# Substitutions in a minibinder against RuvC

The target was the crossover junction endodeoxyribonuclease RuvC from Thermotoga petrophila.

Target sequence: MRILGVDPGYGIVGIGIIEVSGNRISHVFHGTIETPKDLPAEKRLKRIYEEFLKVLERFSPDECAMEKLFFVKNVTTAIGVGEARGVLLLALAEKNIPVFEYAPNEVKVSLSGYGRASKKQIQENIKRFLNLSEIPRPDDAADALAIAWCHALQSRARRVTHGEN

Starting binder sequence: SDNAPLSNKQKGRIFRKLLAQLVKLADDPKDEDARQDGLAYVRILRRQGFSKQKIIYILGKHAYQEGVPDIDEALEAGNELTNEVIAEEAAANQ

Predicted structure:
């Protein structure tokens, strides 16, 4: 099963892709979609949509994981992130890719053994668990890999329990 | 009472001890000592407020970190023990 993690941002969209096969979780890809801040909003959103469709076509993920949008104090940032998120959701819906959402704390806990971990510890753990030669960059791509990792663990638990609590 | 809140470190130790029993049960499903120890650990976690899905998720995380060779079998054993404890809870509430 191939999992796409997405960290939606206004200027930078983080992309992380992992493969789950039996007991193995392996790295496939990480990167970003970036748009110039001087483009009109509709052109920025169109570019995000088009580049994201290329990612979906290239990698053919089975499922997508996103971080839940929380209230932020900067209204302009919140609106831009919401617009980018809407464009990404539209592309995923067009490709019939189911979307799963996780709170930021759920993502953090998935990469830590202690419930609280520093950003550095989380980054070192994603490197270690995915058997990477270095900490993935930029941070938005690393965050997208972390979101994908969280989904891999959660989806296995759901399969084993048949979704029962 | 036995329901005193546990620290995160104490909870983590209980999850690792539970996982050790589940690995034994994956190797030998008739290991009654491992089964009874596993049930005891599951009861503790249930009293701490963990749902079945949360228990299996955390066991899976530890199993990956520790390199358990057959994660699905260990997690299936954990699911079975947790179902048994949930059934005990339901019976006790009637």
């Amino acid at each position: 099963m191939r999992i796409l993690g997405v960290d939606p941002g206004y200027g930078i969209v983080g992309i992380g892709i992992i493969e789950v096969s039996g007991n193995r979780i392996s790295h496939v890809f990480h990167g970003t979609i970036e748009t110039p801040k001087d483009l009109p909003a509709e052109k920025r959103l169109k570019r995000i949509y088009e580049e994201f469709l290329k990612v979906l076509e290239r990698f053919s993920p089975d499922e997508c994981a996103m971080e839940k949008l929380f209230f932020v104090k900067n209204v302009t940032t919140a609106i831009g992130v919401g617009e980018a998120r809407g464009v990404l959701l539209l592309a995923l819906a067009e490709k019939n890719i189911p979307v799963f959402e996780y709170a930021p704390n759920e993502v953090k806990v998935s990469l830590s053994g202690y419930g609280r971990a520093s950003k550095k510890q989380i980054q070192e753990n994603i490197k270690r668990f995915l058997n990477l030669s270095e900490i993935p960059r930029p941070d938005d791509a690393a965050d997208a890999l972390a979101i994908a990792w969280c989904h891999a663990l959660q989806s296995r638990a759901r399969r084993v329990t048949h979704g029962e609590n | 009472s036995d329901n005193a809140p546990l620290s995160n470190k104490q909870k983590g130790r209980i999850f690792r001890k539970l996982l050790a029993q589940l690995v034994k049960l994956a190797d030998d499903p008739k290991d009654e000592d491992a089964r009874q120890d596993g049930l005891a650990y599951v009861r503790i976690l249930r009293r701490q407020g963990f749902s079945k899905q949360k228990i299996i998720y955390i066991l899976g995380k530890h199993a990956y970190q520790e390199g358990v060779p057959d994660i699905d079998e260990a997690l299936e054993a954990g699911n079975e023990l947790t179902n048994e404890v949930i059934a005990e809870e339901a019976a006790a509430n009637q």

All structures and shifts in binding described here came from computation, and none from experiment.

## N8M

N8M, in the binder's first helix, left predicted binding about the same. The asparagine had only grazed target Y114, while the methionine rested against neighbouring G115. A longer, greasier side chain apparently had little to gain from this target loop, and the starting design remained the baseline.

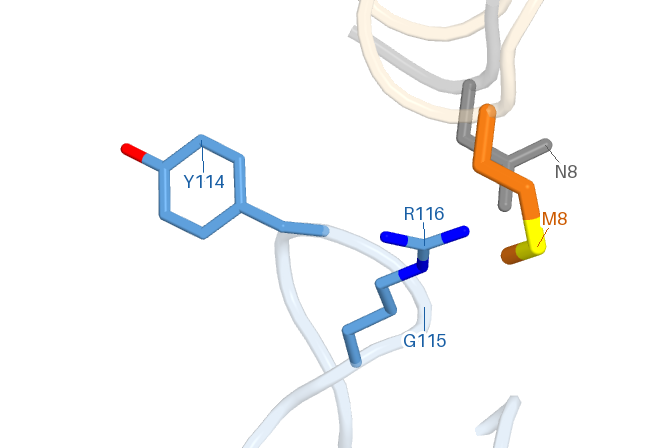
N8M with the old side chain in gray, the new one in orange, and target Y114, G115 and R116 in blue. Dashes in these pictures mark polar contacts in a single prediction; the description keeps to bonds found in a majority of the models.

## N8L+I71Y+D72Y

Predicted affinity fell sharply with N8L+I71Y+D72Y. In binder helix 4, I71 had touched target N23 and made a backbone hydrogen bond to it, while D72 had formed salt bridges with target R156 and R159. The mutant could not be placed reliably and was dropped. Losing the acid beside two arginines was a plausible cause, though it could not be separated from the other changes.

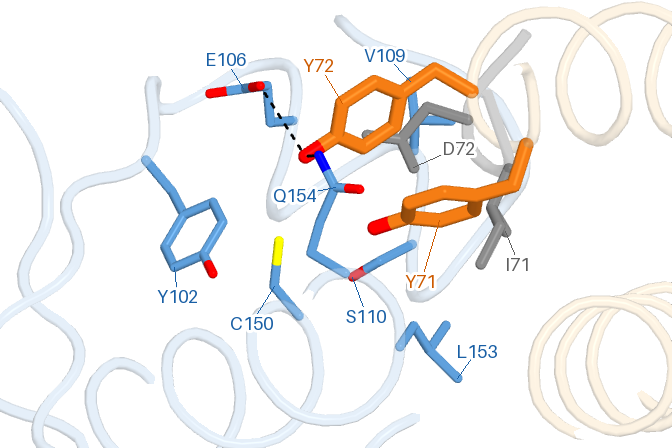
D72Y and I71Y, with the old binder laid onto the new pose, near target residues including Y102, E106 and L153.

## K61F+L75Q+I86H

K61F+L75Q+I86H came out far behind in the prediction and was discarded. K61, in binder helix 3, had hydrogen-bonded to the backbone of target V109 and S112. In helix 4, L75 had lain against target R156 and V160, and I86 had hardly reached the target. No dependable pose emerged, but phenylalanine cannot donate lysine's hydrogen bonds and glutamine is less suited than leucine to nonpolar packing, so either could have contributed.

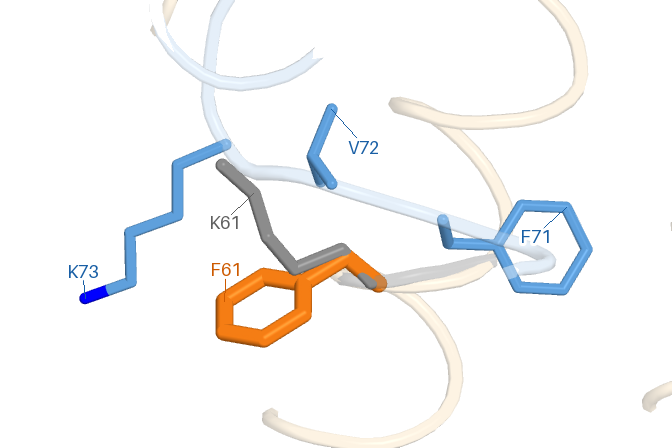
K61F, with the old binder superimposed on the new pose, beside target F71, V72 and K73.

## K11L+Y64K+P69K

With K11L+Y64K+P69K, the modelled interaction got much weaker, and the baseline stood. Binder Y64, in helix 3, had packed against target N23 and I25, and the backbone of P69, in the following loop, had bonded to N23. Binder K11 had no regular partner. The mutant's placement was uncertain, leaving the loss of the aromatic ring as only a possible explanation.

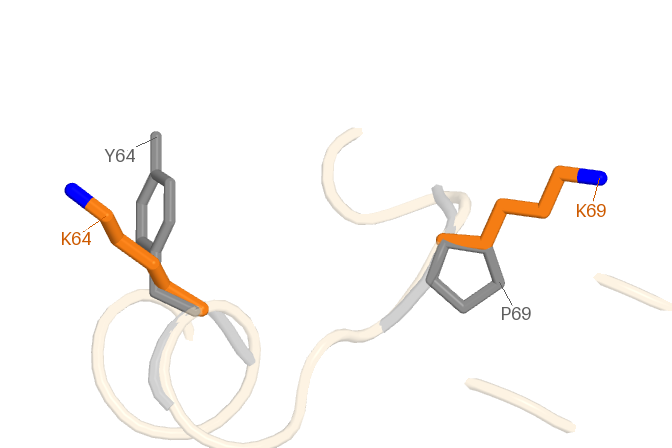
Y64K and P69K, with the old binder laid onto the new pose and no target residue close enough to draw.

## Q65I

Predicted binding was improved by Q65I, in binder helix 3. The glutamine had touched target F129. Isoleucine kept that contact, added one with target S112 and made a backbone hydrogen bond to target R128. Binder N8, K11 and F15 also engaged target Y114. A branched hydrocarbon probably suited the phenylalanine ring better than a polar amide did. This mutant became the baseline.

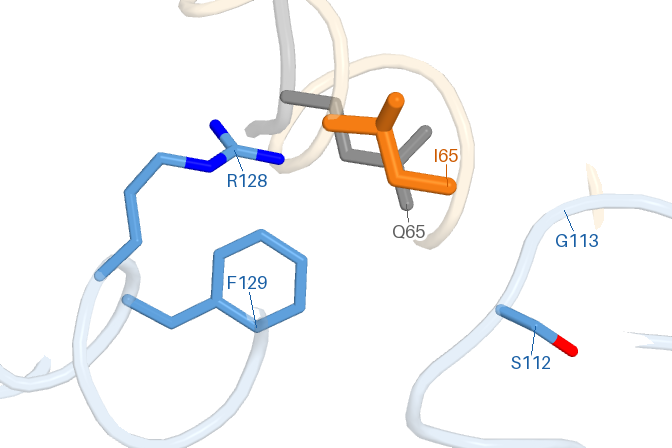
Q65I among target S112, G113, R128 and F129.

## Y64L

Y64L had a negative predicted effect and was not kept. In the new baseline, the tyrosine lay against target I25, W149 and L153 and hydrogen-bonded to target R156 and the N23 backbone. Leucine retained only W149. Hydrophobicity alone therefore seemed insufficient here, since leucine has neither the ring's reach nor its hydroxyl group.

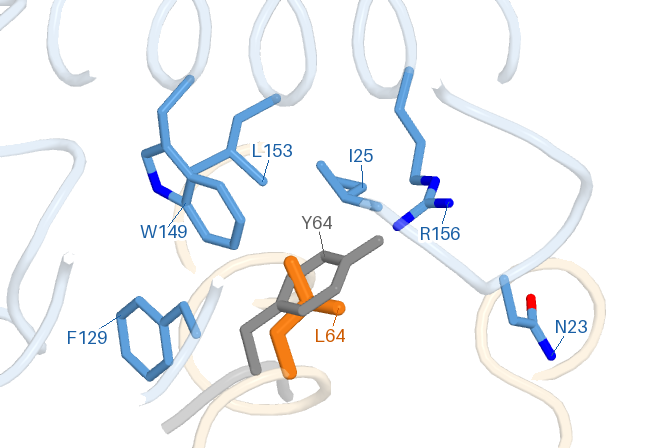
Y64L with target N23, I25, F129, W149, L153 and R156.

## I65R

I65R greatly reduced predicted binding. The arginine hydrogen-bonded to the backbone of target S112, but gave up the packing on F129 and brought its positive charge close to target R128. Binder helix 1 also lost contacts with target Y114. Repulsion and lost nonpolar contact likely outweighed the new bond, and isoleucine stayed.

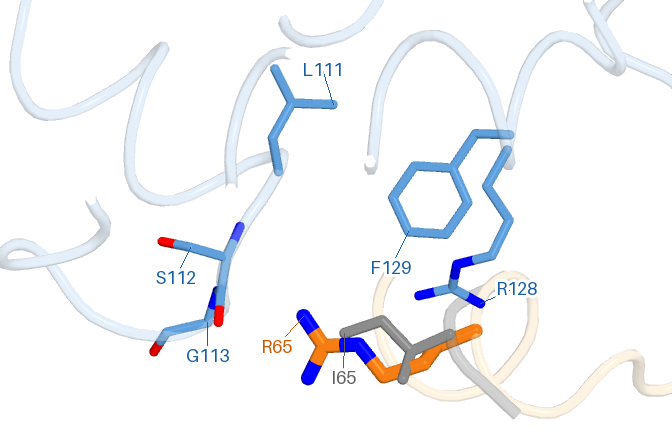
I65R beside target L111, S112, G113, R128 and F129.

## K61D

On its own, K61D made predicted affinity fall steeply, and it was rejected. Lysine had touched target S110 and hydrogen-bonded to the backbone of V109 and S112, at the end of a target helix. The mutant gave no trustworthy pose. Exposed carbonyl oxygens at a helix end generally favor a positive donor, so a short, negative side chain was probably a poor match.

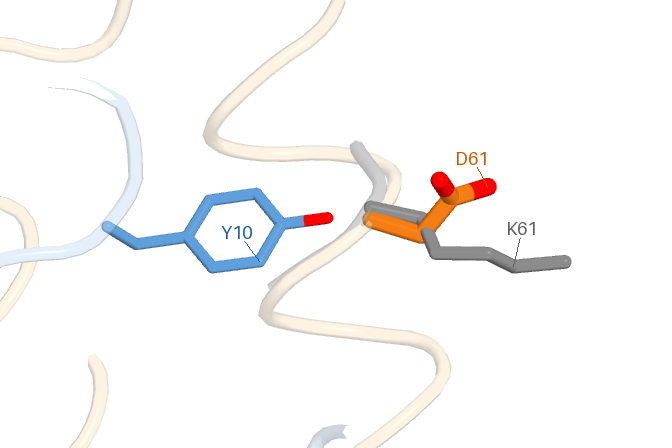
K61D, with the old binder overlaid on the new pose, near target Y10.

## Q53H+K61R+E80R

Q53H+K61R+E80R came out ahead in the prediction. In binder helix 3, Q53 had only skimmed the target, whereas histidine hydrogen-bonded to target Q154 and packed against A157, R158 and N165. Binder R61 bonded to the backbone of target L111 and touched S112, G113 and L153, despite sitting near positive target R128. Position 80, in binder helix 4, had no lasting contact before or after.

Both helix 3 substitutions plausibly helped, but neither was tested alone. All three entered the baseline.

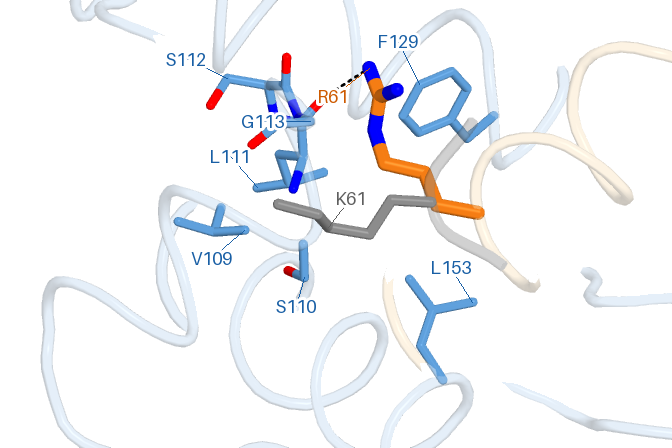
K61R with target V109 through G113, F129 and L153.

## K52R

The modelled interaction got weaker with K52R, in binder helix 3. Lysine had packed against target T161 and E164 and formed a salt bridge with the latter. Arginine kept the bridge and the T161 contact, lost the packing on E164 and added a backbone hydrogen bond with target N165. These small differences did not clearly explain the decline. Lysine was retained.

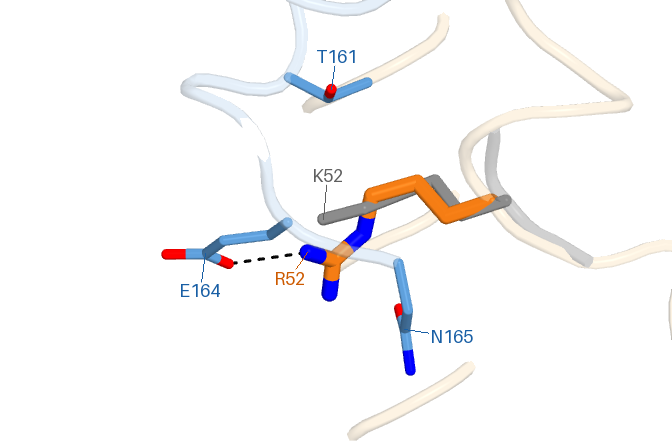
K52R next to target T161, E164 and N165.

## I14V+E73A+E76R

Predicted binding was essentially unchanged by I14V+E73A+E76R. Binder positions 14, in helix 1, and 73, in helix 4, had no persistent target contact, and position 76 only brushed target V160 with either side chain. Such peripheral sites apparently tolerated even a charge reversal. The baseline stayed as it was.

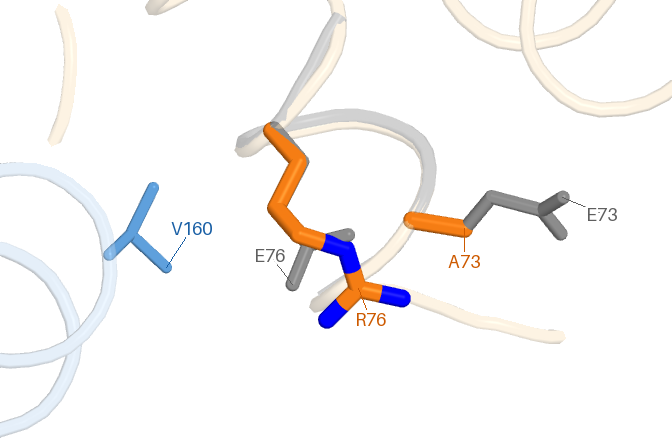
E76R and E73A with target V160.

## Y57V+E73A+E76R

Y57V+E73A+E76R finished about level with the baseline in the prediction and was not adopted. Y57, in binder helix 3, had bonded to the backbone of target E106 and S110 and covered V109, S110, L153 and Q154. Valine reached only Q154. Binder R76 now touched target V160 but approached the like charge of R159, and binder K52 lost its salt bridge. That so many contacts could vanish at little predicted cost suggested that they were dispensable or offset elsewhere.

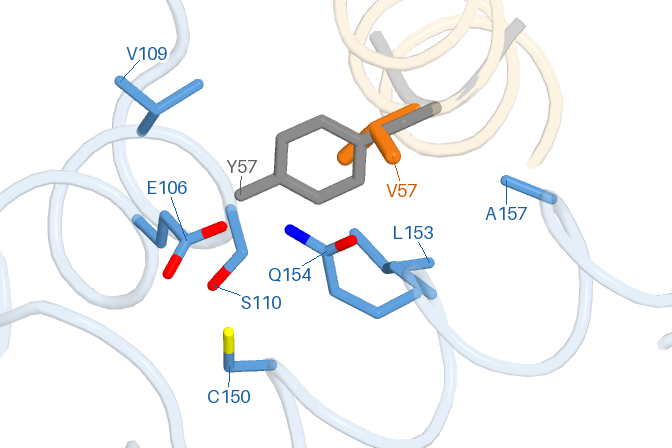
Y57V among target residues including E106, V109, S110, L153 and Q154.

## N8W+K52N+V68T

The predicted effect of N8W+K52N+V68T was strongly negative, so it was set aside. Tryptophan touched target Y114 and G115 just as asparagine had, and binder loop position 68 kept its backbone bond to target N23. The shorter N52 lost target E164 and scarcely reached T161, while binder D72 lost its bridge to target R159. Those losses may have contributed, although the previous mutant had shed the K52 contacts without an evident penalty.

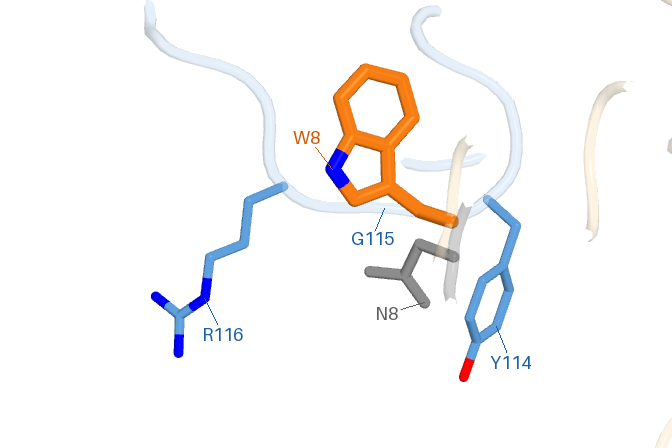
N8W beside target Y114, G115 and R116.

## D33K+Y57V+I58H

Predicted affinity rose with D33K+Y57V+I58H. In binder helix 3, I58 had leaned on target Y114, whereas histidine settled against target V109 and G113. V57 again touched only target Q154, and position 33, in binder helix 2, made no stable contact. Histidine may have suited the polar backbone of this stretch while taking over the V109 contact from the tyrosine, but no mutant isolated its role. The three substitutions were carried forward together.

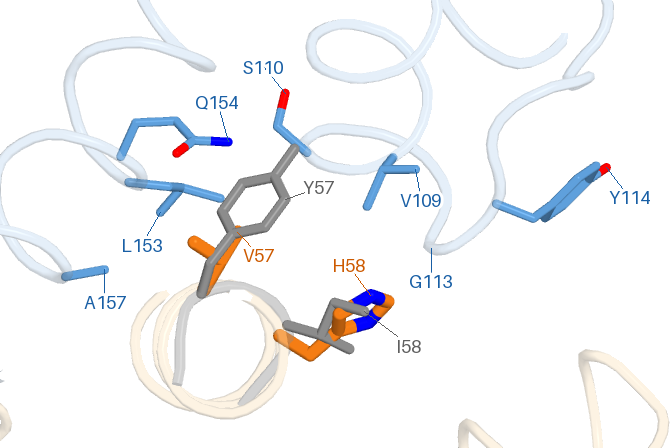
Y57V and I58H with target residues including V109, G113, Y114 and Q154.

## K52R alongside V57 and H58

Tried on this baseline, K52R made little difference to predicted binding and was not kept. Arginine held on to target T161 but lost both the packing and the salt bridge with E164. Since the earlier K52R mutant had kept that bridge and still fallen behind, the bridge alone did not seem to decide the outcome.

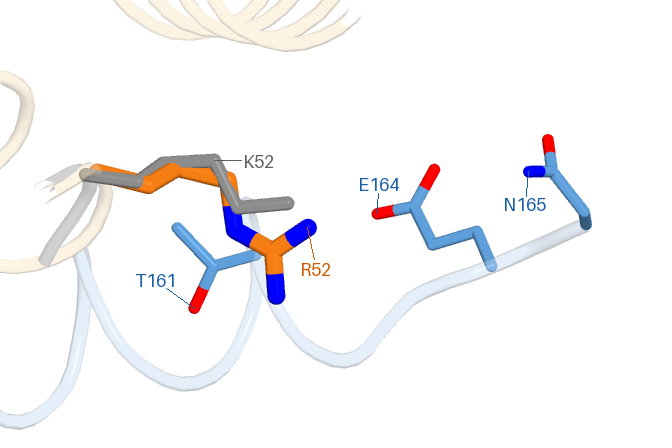
K52R shown with target T161, E164 and N165.

## D27K+R61K+Y64L

D27K+R61K+Y64L came out slightly behind in the prediction, leaving the baseline in place. Lysine at binder position 61 bonded to the backbone of target V109 and G113 instead of L111. L64 kept target N23 and I25 but lost R24, W149, L153 and the hydrogen bond to R156. Position 27, in binder helix 1, had no steady partner. New packing of binder K11, F15 and F50 against target Y114 may have softened the loss of the tyrosine.

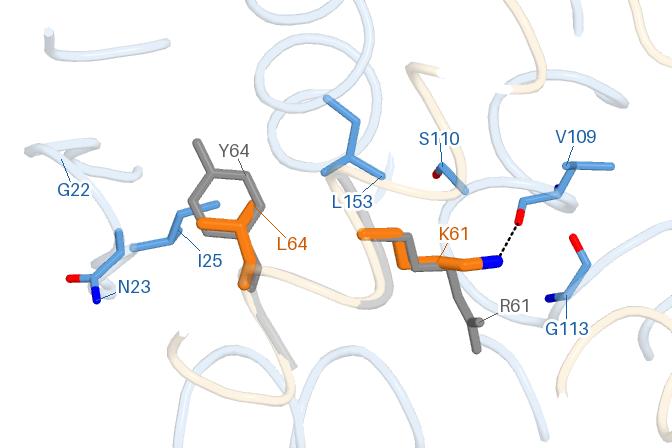
R61K and Y64L near target residues including N23, I25, V109, G113 and L153.

## R61K+Y64K+A74V

R61K+Y64K+A74V made the modelled interaction far weaker and was discarded. Binder K61 still bonded to the target backbone, at V109 and S112, and position 74, in binder helix 4, made no regular contact. K64 kept only target W149 of the tyrosine's partners. The previous mutant had carried R61K with only a slight decline, so a charge in the largely nonpolar patch around position 64 was the likelier cause.

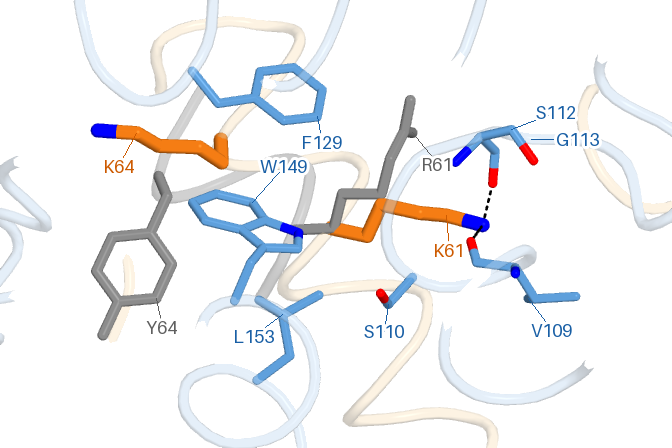
R61K and Y64K with target residues including V109, S112, F129, W149 and L153.

## Y64D+V68Y+E76W

Predicted binding was heavily reduced by Y64D+V68Y+E76W, and the baseline held. Aspartate formed a salt bridge with target R156 but preserved only the W149 packing. Binder Y68 lost the backbone bond to target N23, while binder W76 gained contacts with target R159, V160 and N165. The additions apparently could not make up for what was lost, including the tyrosine's broad coverage and the loop's hydrogen bond.

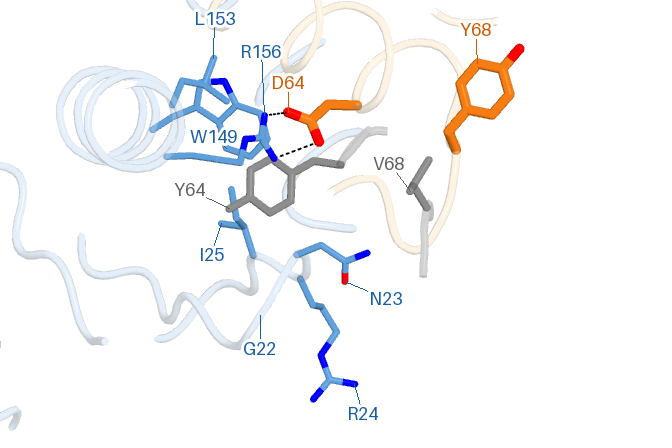
Y64D and V68Y beside target G22 through I25, W149, L153 and R156.

## D33K+Q53H+Y57V+I58H+K61R+Q65I+E80R

The best design overall carried these seven substitutions and came out far ahead of the start in the prediction, with a confidently modelled interface.

Final binder sequence: SDNAPLSNKQKGRIFRKLLAQLVKLADDPKDEKARQDGLAYVRILRRQGFSKHKIIVHLGRHAYIEGVPDIDEALEAGNRLTNEVIAEEAAANQ

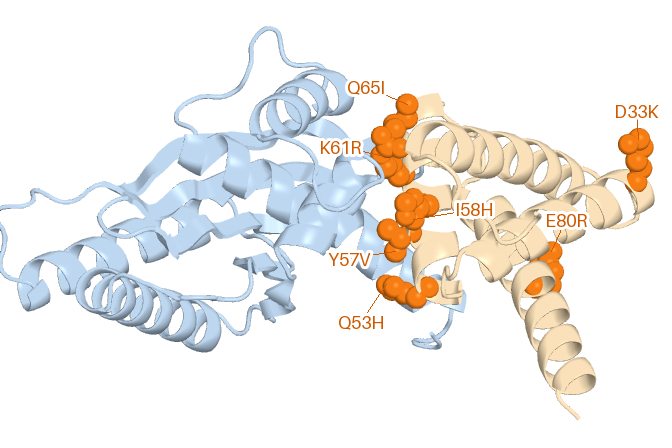
The whole final complex, with the target in pale blue, the binder in pale orange and side chains that differ from the start as orange spheres.

## What the predictions favored against RuvC

Binder helix 3 carried most of the interface. The predictions favored tyrosine at 64, spanning target I25, W149 and L153 and bonding to R156, and nonpolar isoleucine at 65, against target F129. At 61 they favored a long, positive hydrogen-bond donor, arginine or lysine, facing the target backbone from V109 to G113. Histidines at 53 and 58 and valine at 57 were favored only as parts of combinations, and nothing tried at 52 surpassed lysine.

Around this core, binder I56 and L75 supplied nonpolar packing on target V160, binder D72 offered an acid to target R156, and the binder's loop backbone at 68 bonded to target N23. These were not tested singly, but appeared worth preserving.

The predictions argued against an acid at binder position 61, a positive charge at 65 near target R128, and a smaller or charged replacement for the tyrosine at 64.